Target, a MafI family immunity protein from Demequina activiva (possibly one domain of it): MMATPDFEEIRGRVRGLLIALGPILSSDEAGEVDELLEHAELGEGLRTLAWLIVEEEKVVAPADIREIESLAVRMGIVDELPPGLSQYGVDDG

Starting antibody Fv: VH: QVQLQESGPGLVKPSQTLSLTCTVSAYSSSSKYQWNWIRQHPGKGLEWIGYITSGGRTYYNPSLKSRVTISRDTSKNQFSLKLSSVTAADTAVYYCARHSIASGSMSWGQGTTLTVSS VL: DIQMTQSPSSLSASVGDRVTITCRASQNISSDLAWYQQKPGKVPKPLIYSASNLDSGVPSRFSGSGSGTDFTLTISSLQPEDVATYFCHQYYSRLRTFGAGTKLELK

Here is the predicted structure of the unmutated complex.
Amino acid sequence: MMATPDFEEIRGRVRGLLIALGPILSSDEAGEVDELLEHAELGEGLRTLAWLIVEEEKVVAPADIREIESLAVRMGIVDELPPGLSQYGVDDG
Amino acid sequence: QVQLQESGPGLVKPSQTLSLTCTVSAYSSSSKYQWNWIRQHPGKGLEWIGYITSGGRTYYNPSLKSRVTISRDTSKNQFSLKLSSVTAADTAVYYCARHSIASGSMSWGQGTTLTVSS
Amino acid sequence: DIQMTQSPSSLSASVGDRVTITCRASQNISSDLAWYQQKPGKVPKPLIYSASNLDSGVPSRFSGSGSGTDFTLTISSLQPEDVATYFCHQYYSRLRTFGAGTKLELK
């Protein structure tokens, strides 16, 4: 049984990622992750977001990669992240 | 649960383009699925041809890349394979398959035999 | 390109025997390996995913182990319905590759 404040904090941080990644996600992609968050599937939501970045070859800010990795550690799902995720954290330039 | 079914001509002449379609009963545009084509030559093992992502990106076996196009039509719950300039070496059973990134499992179609013969 | 070397290419065993089939990857593939069973004229049936997880409905006599480059499929006590060809499949790379298969027959 997850504590309510911890659950809401994690959900809020994943939603923050969705907002930050809005310019590079399609509405269907963002909706898929949002639906998982609405149904309390926070781990699957984060995992889906990370796999979207890799499979669709999205280029994101390094800070967003770090946030994904930090949340994965917090949720105990680091081993479910796609290989090579950090390669998609690229600065402008 | 998901059911995949290949359809195509069965027989194709050398130098023609093979065209196969996979119809999916419970098609999902979910990002966790990869939509594969795989073939098996008579008495041989499995050869991966390629896949298309839910966002439309394609990845192909380098040995076939110059002749292969995989496409999708989400309005019809279908994805397709075109293989150009076929020879007798392309005679095989062709499978479509859905691979789940989430579980690592694969759901296979029924297979359709393609014979290249003059 | 990641090569999957599967051994043996064929083997014969008796009902009740412990059977071991191996797959070696040419580079580290973590645990992104699946095993399939294929009977003559049939579509491949998933057995194992992520190296060691049984797919739904697969009998518990099947097990998978390994990570990195060396992987094993084990049948703890061979049954007549296990006569088939077994394939490994790596999905670590986008460029998927399969082992050449192991044909398992009854003595």
């Amino acid at each position: 049984m997850m504590a309510t404040p911890d659950f809401e904090e994690i959900r809020g941080r994943v939603r923050g990622l969705l907002i930050a990644l809005g310019p590079i996600l399609s509405s269907d992609e963002a909706g898929e992750v949002d639906e998982l968050l609405e149904h309390a599937e926070l781990g699957e939501g984060l995992r889906t977001l990370a796999w979207l970045i890799v499979e669709e070859e999205k280029v994101v800010a390094p800070a967003d990669i770090r946030e994904i990795e930090s949340l994965a550690v917090r949720m105990g799902i680091v081993d479910e992240l796609p290989p090579g995720l950090s390669q998609y954290g690229v600065d402008d330039g | 649960q998901v059911q995949l079914q290949e359809s195509g001509p069965g027989l194709v002449k050398p130098s023609q383009t093979l065209s196969l379609t996979c119809t999916v009963s419970a098609y999902s545009s979910s990002s966790k699925y990869q939509w594969n084509w795989i073939r098996q030559h008579p008495g041989k093992g499995l050869e991966w041809i390629g896949y298309i992502t839910s966002g439309g990106r394609t990845y192909y076996n380098p040995s076939l890349k110059s002749r292969v196009t995989i496409s999708r039509d989400t309005s019809k719950n279908q994805f397709s394979l075109k293989l150009s300039s076929v020879t007798a070496a392309d005679t095989a059973v062709y499978y479509c398959a859905r691979h789940s990134i989430a579980s690592g499992s694969m759901s296979w179609g029924q297979g359709t035999t393609l014979t290249v013969s003059s | 390109d990641i090569q999957m070397t599967q051994s043996p290419s064929s083997l014969s065993a008796s009902v009740g025997d412990r059977v071991t089939i191996t797959c070696r990857a040419s580079q580290n593939i973590s645990s992104d390996l699946a095993w399939y069973q294929q009977k003559p004229g049939k579509v491949p049936k998933p057995l194992i995913y992520s190296a060691s997880n049984l797919d739904s409905g697969v009998p518990s006599r099947f097990s998978g182990s390994g990570s990195g480059t060396d992987f094993t499929l084990t049948i703890s006590s061979l049954q007549p319905e296990d006569v088939a060809t077994y394939f490994c499949h790596q999905y670590y790379s986008r460029l998927r590759t399969f082992g050449a298969g192991t044909k398992l027959e009854l003595k």

The site is largely helical and strongly acidic. Target Glu32, Glu55, Glu56 and Glu57 take hydrogen bonds from heavy CDR-H1 and CDR-H2. CDR-H3 meets target Arg47 and Trp51, while light CDR-L3 reaches target Val54 and Pro83. Numbering runs sequentially along each chain, with antibody residues marked heavy or light. Every structure here, like every gain, loss or tie, is a computational estimate rather than a measurement.

Step 1. Carrying heavy G55F and R57S, the complex appears far less stable than the starting design, which remains the incumbent. The backbone of heavy Gly55 hydrogen-bonds to target Glu56, and heavy Arg57 adds a bond to that residue's backbone and a salt bridge with target Glu57. The variant yields no reliable pose. Losing a positive charge and putting a bulky ring in place of a flexible glycine could each be responsible.

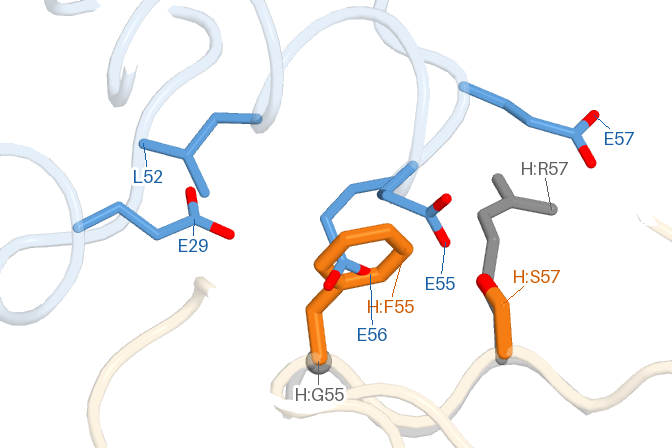
Heavy R57S and G55F laid onto the earlier pose near target Glu55, Glu56 and Glu57, with old side chains gray, new ones orange and target residues blue. These views use one predicted model apiece and draw its polar contacts as dashes; a bond that most other predictions lack is treated as absent in the text.

Step 2. With light Y92W, predicted binding gets much worse. Light Tyr92 rests against target Pro83, a common pairing of ring against ring, but with tryptophan the antibody cannot be placed with confidence. The larger indole may not fit, though there are no new contacts to confirm that. The edit is dropped.

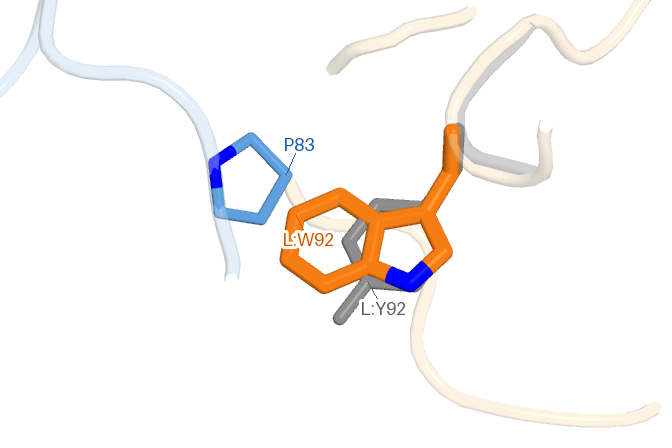
Light Y92W laid onto the earlier pose beside target Pro83.

Step 3. The variant with heavy K32I, R57K and S103N shows a gain in predicted affinity. Heavy Ile32 packs against target Glu32, which the lysine only grazed. Heavy Lys57 still lies along target Glu56 and Glu57, without arginine's hydrogen bond or salt bridge, and heavy Asn103 brushes target Glu44 and Arg47 where serine had no lasting contact. Heavy Ser31 also shifts toward target Asp28 and Glu29. Better seating of CDR-H1 may contribute, but no edit is isolated. All three enter the incumbent.

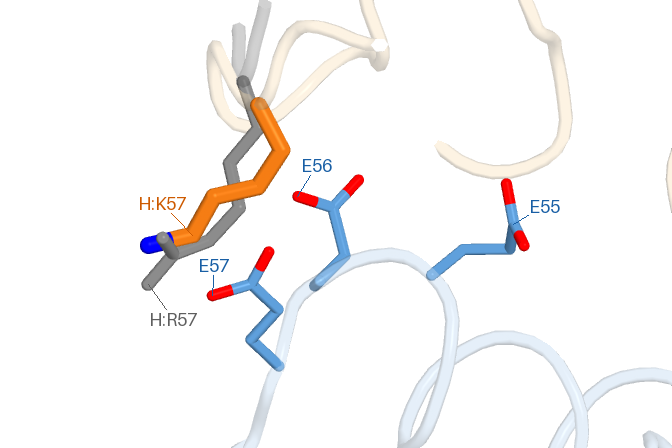
Heavy R57K with target Glu55, Glu56 and Glu57.

Step 4. Carrying heavy Q34K and K57R, the modelled complex is far less stable than the incumbent. Heavy Gln34 had hydrogen-bonded to target Glu55, with heavy Lys57 against the next two glutamates; now no trustworthy pose emerges. Since the starting design accommodates heavy Arg57, suspicion falls on heavy Lys34, whose charge may not make up for glutamine's bonding geometry. Neither edit is kept.

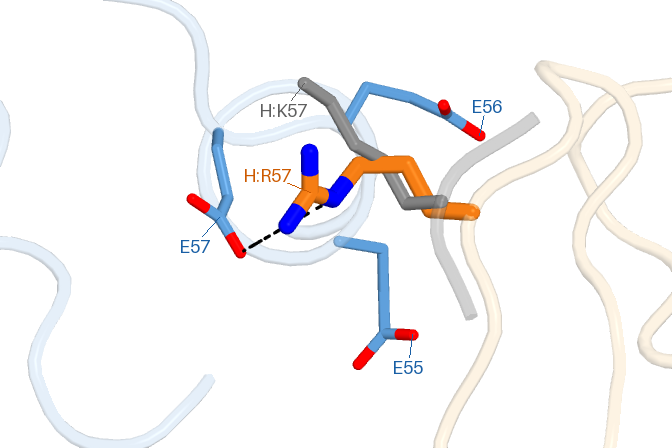
Heavy K57R with target Glu55, Glu56 and Glu57.

Step 5. When it comes to heavy S29N and S31E, computed binding gets worse. Heavy Ser29 grazes target Asp28, and heavy Ser31 sits against target Asp28 and Glu29. Neither replacement holds a steady contact. Repulsion between the new glutamate and those two acids is a likely cause, although the asparagine may share the blame. Both serines stay.

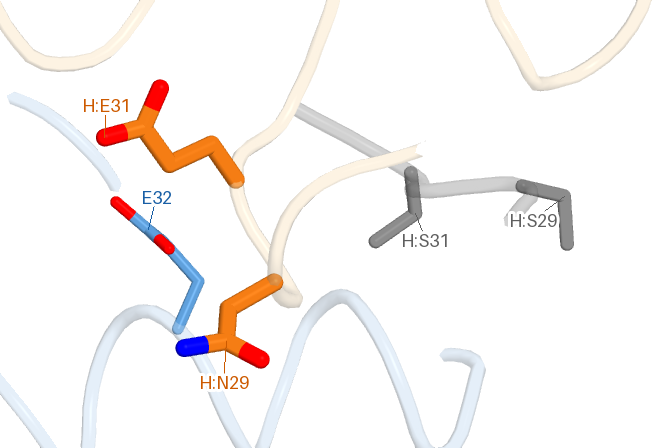
Heavy S31E and S29N near target Glu32, with the old binder laid onto the new pose.

Step 6. The variant with heavy A102L and light Y92G shows about the same predicted affinity. Heavy Leu102 keeps alanine's backbone hydrogen bond to target Arg47 and adds packing against target Leu36 and Glu44. Light Gly92, lacking the tyrosine ring, only skims target Trp51 and Pro83. A gain and a loss may cancel, or both may matter little. The incumbent stands.

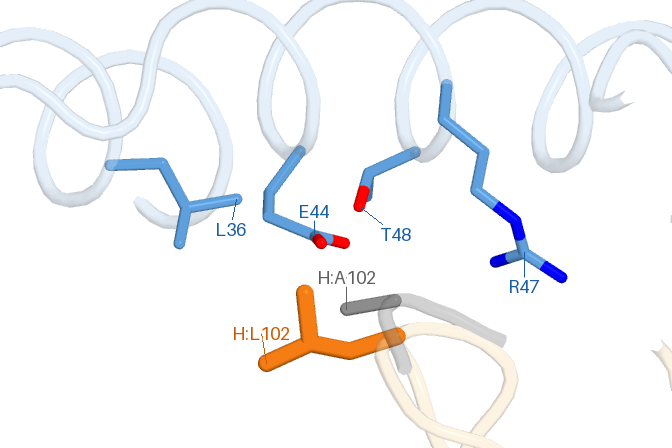
Heavy A102L among target Leu36, Glu44, Arg47 and Thr48.

Step 7. Carrying light D32L, the complex is predicted to be more stable than the incumbent. Light Asp32 gives up a salt bridge with target Arg47, and the leucine packs against target Trp51 and Glu80. Its neighbours engage too: light Ser31 forms a backbone-to-backbone hydrogen bond with target Asp79, and light Ser50 meets target Glu80. Covering the indole and removing a charge near the acidic pair plausibly lets the light chain settle closer, which would outweigh the lost bridge. The edit is kept.

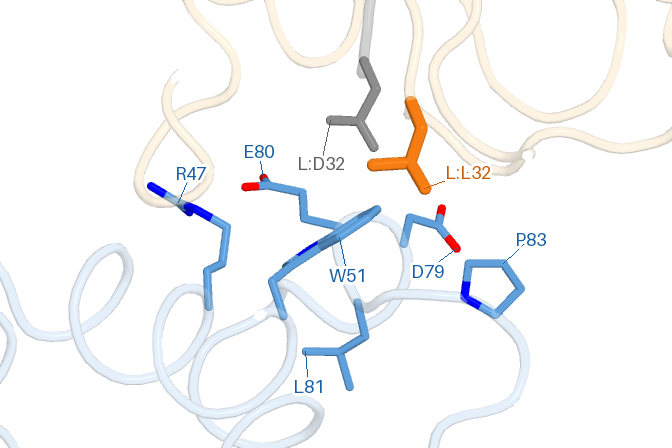
Light D32L with target Arg47, Trp51, Asp79 and Glu80.

Step 8. With heavy Q34H and Y51R plus light Y92A, modelled binding weakens. Heavy Gln34 and Tyr51 each hydrogen-bond to target Glu55; in their place, histidine merely packs against it and arginine forms a salt bridge. Light Ala92 still touches target Pro83. Light Arg94, however, loses the salt bridge it makes with target Glu55 in the incumbent, so the new arginine may only displace an existing partner. All three edits are discarded.

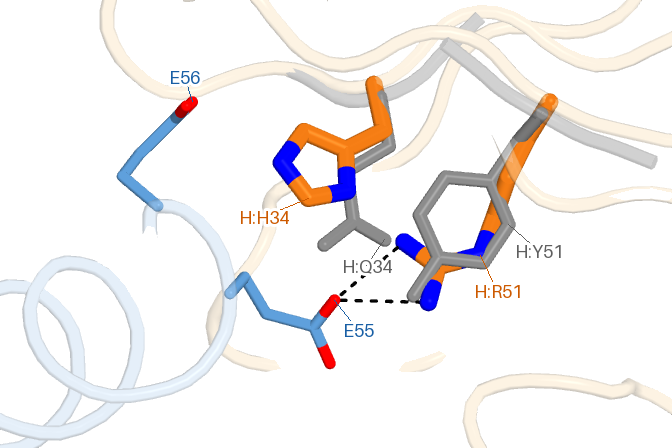
Heavy Q34H and Y51R with target Glu55 and Glu56.

Step 9. The variant with heavy S30D and light Y92H and R94I shows a loss in predicted affinity. Heavy Asp30 exchanges serine's hydrogen bond to target Glu32 for a like charge near target Asp28. Light His92 has only a faint hold on target Pro83. Light Ile94 reaches target Trp51 but cannot reproduce arginine's bond to the target Val54 backbone or its bridge to target Glu55. Poorer charge matching is a reasonable reading, and the incumbent is unchanged.

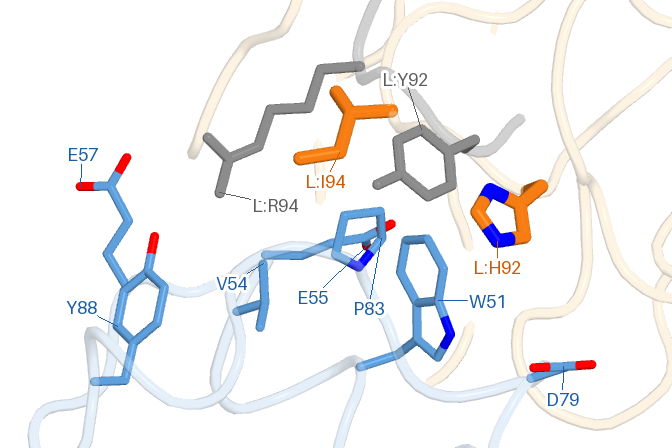
Light R94I and Y92H with target Trp51, Val54, Glu55 and Pro83.

Step 10. Carrying heavy G56D and light S30I, the computed complex looks less stable than the incumbent. Heavy Gly56 lightly touches target Glu56, and aspartate loses that contact. Light Ile30 packs against target Asp79 as serine did, while light Tyr91 gains contact with target Trp51. These contacts do not explain the loss, though an acid replacing glycine near the glutamates could be unfavorable. Both edits are dropped.

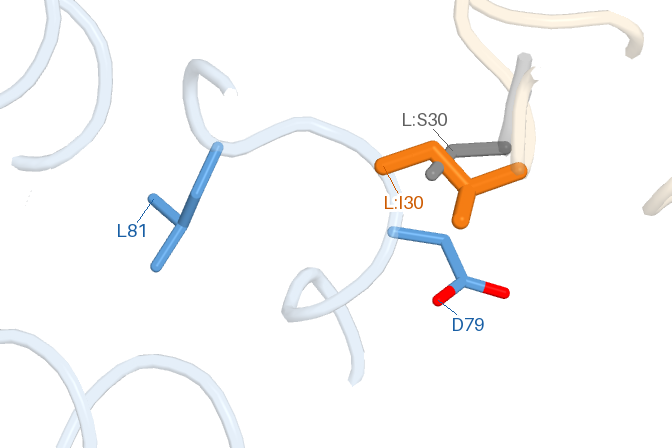
Light S30I with target Asp79 and Leu81.

Step 11. As for heavy Y59N and light S50D, predicted binding gets better. Heavy Asn59 leaves the interface, giving up tyrosine's hydrogen bonds to target Glu57 and the target Glu55 backbone, while heavy Lys57 gains a salt bridge with target Glu57. Light Asp50 bridges to target Arg47, despite lying near target Glu80, against which the serine packed. The two new charge pairs seem to outweigh these costs, though the edits cannot be credited separately. Both join the incumbent.

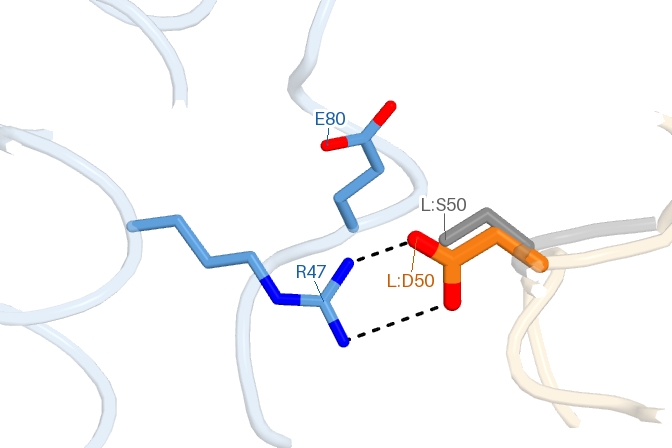
Light S50D with target Arg47 and Glu80.

Step 12. Variant heavy I32T shows essentially no change in computed affinity. Threonine keeps isoleucine's packing against target Glu32 and Thr48 and adds hydrogen bonds to that glutamate, as does heavy Ser31. The new bonds may only repay the cost of taking polar groups out of water. Either beta-branched residue seems to fit, and the incumbent retains isoleucine.

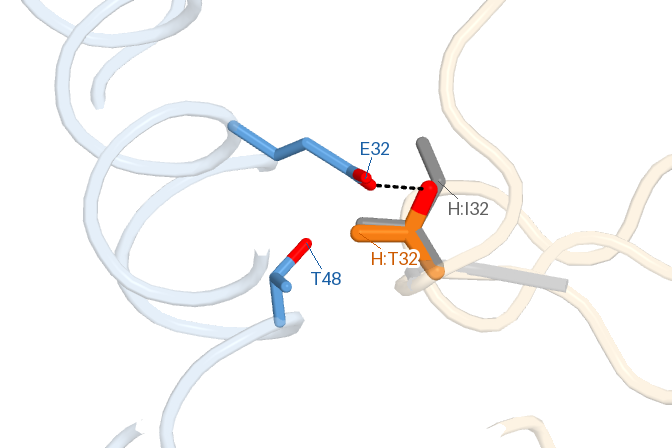
Heavy I32T with target Glu32 and Thr48.

Step 13. Carrying heavy S30G with light L32V and R94H, the complex is predicted to be far less stable. Heavy Gly30 retains little of serine's contact with target Glu32. The shorter light Val32 keeps target Trp51 but no longer reaches target Glu80. Light His94 only rests against target Glu55, losing arginine's salt bridge there and its hydrogen bonds to target Val54 and Tyr88. A new bridge from light Arg96 to target Glu55 apparently cannot offset three weakened positions. The incumbent stays.

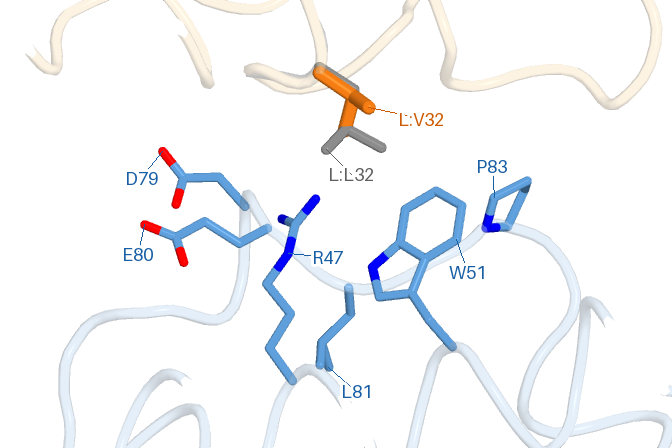
Light L32V with target Arg47, Trp51, Asp79 and Glu80.

Step 14. With heavy Y51R and A102T plus light Y91W, expected binding gets worse. Heavy Arg51 again turns a hydrogen bond to target Glu55 into a salt bridge. Heavy Thr102 firms up alanine's now glancing contacts, packing against target Glu44 and bonding to target Arg47 and Thr48. Light Trp91 presses on target Arg47 and Trp51, which tyrosine only brushed. Yet heavy Ile101 loses its backbone bond to target Arg47 and its contact with target Thr48, and heavy Lys57 loses its salt bridge. The added contacts may come at the expense of better ones. None of the edits is kept.

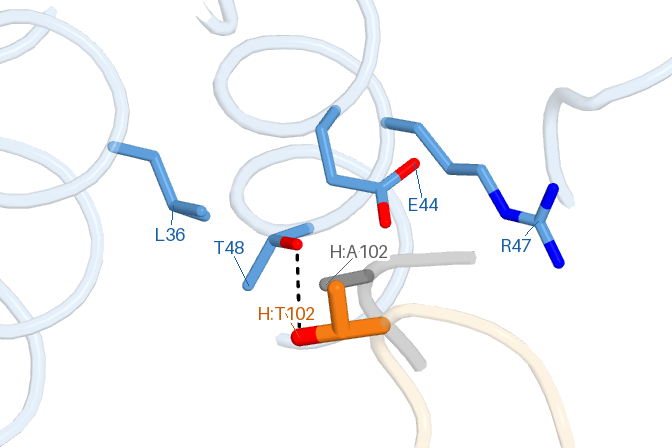
Heavy A102T among target Leu36, Glu44, Arg47 and Thr48.

Step 15. The variant with heavy I32R and K57H shows a large loss in predicted affinity. Where isoleucine packed against target Glu32 and Thr48, heavy Arg32 bridges target Glu32 and Glu55. Heavy His57 replaces the salt bridge to target Glu57 with a hydrogen bond. The pose shifts, and heavy Gln34 and Tyr51 both lose their bonds to target Glu55, perhaps displaced by the long arginine. Both edits are rejected.

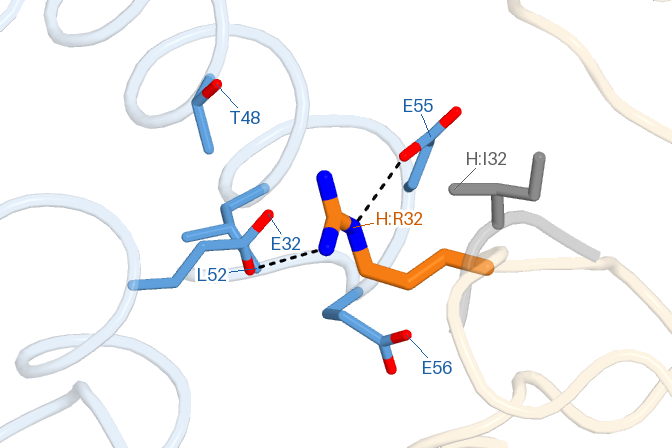
Heavy I32R with target Glu32, Thr48, Leu52, Glu55 and Glu56, the old binder laid onto the new pose.

The best design carries heavy K32I, R57K, Y59N and S103N with light D32L and S50D. Its interface is modelled with confidence, and it is predicted to bind far better than the start.

Final sequence: VH: QVQLQESGPGLVKPSQTLSLTCTVSAYSSSSIYQWNWIRQHPGKGLEWIGYITSGGKTNYNPSLKSRVTISRDTSKNQFSLKLSSVTAADTAVYYCARHSIANGSMSWGQGTTLTVSS VL: DIQMTQSPSSLSASVGDRVTITCRASQNISSLLAWYQQKPGKVPKPLIYDASNLDSGVPSRFSGSGSGTDFTLTISSLQPEDVATYFCHQYYSRLRTFGAGTKLELK

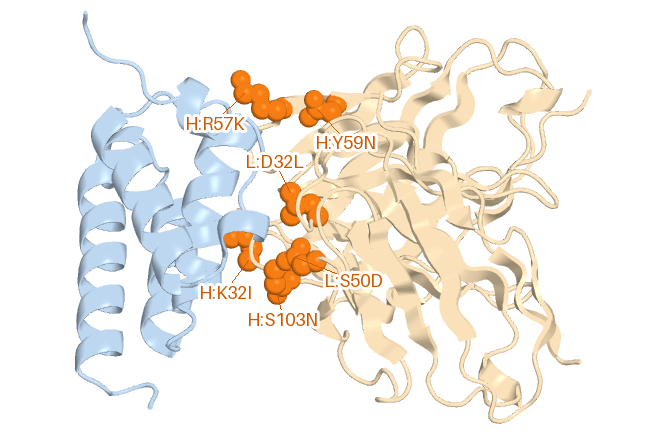
The whole final complex, target pale blue and binder pale orange, with side chains that differ from the start as orange spheres.

The predictions favor well-placed polar partners for the target's glutamates. Target Glu55 is best served by neutral donors at heavy Gln34 and Tyr51 together with light Arg94. Heavy Thr53 and the Gly55 backbone hold target Glu56, and a positive residue at heavy 57 pairs with target Glu57. Near target Asp28, Glu29 and Glu32, the preference is for small serines at heavy 30 and 31 and isoleucine or threonine at heavy 32.

Target Trp51 favors aliphatic cover from heavy Ile101 and light Leu32, the latter being the only gain traced to a single edit. Target Arg47 takes a backbone bond from heavy Ile101 and accepts an acid at light 50, whereas leucine beats aspartate at light 32.

The predictions argue against tryptophan at light 92. With less certainty, because the edits come in groups, they also disfavor acids at heavy 30, 31 and 56, replacing the CDR-H2 glycines or light Arg94, and crowding more positive charge around target Glu55. Even on this acidic surface, a new salt bridge seems useful only when the bonds to that glutamate from heavy Gln34, heavy Tyr51 and light Arg94 survive.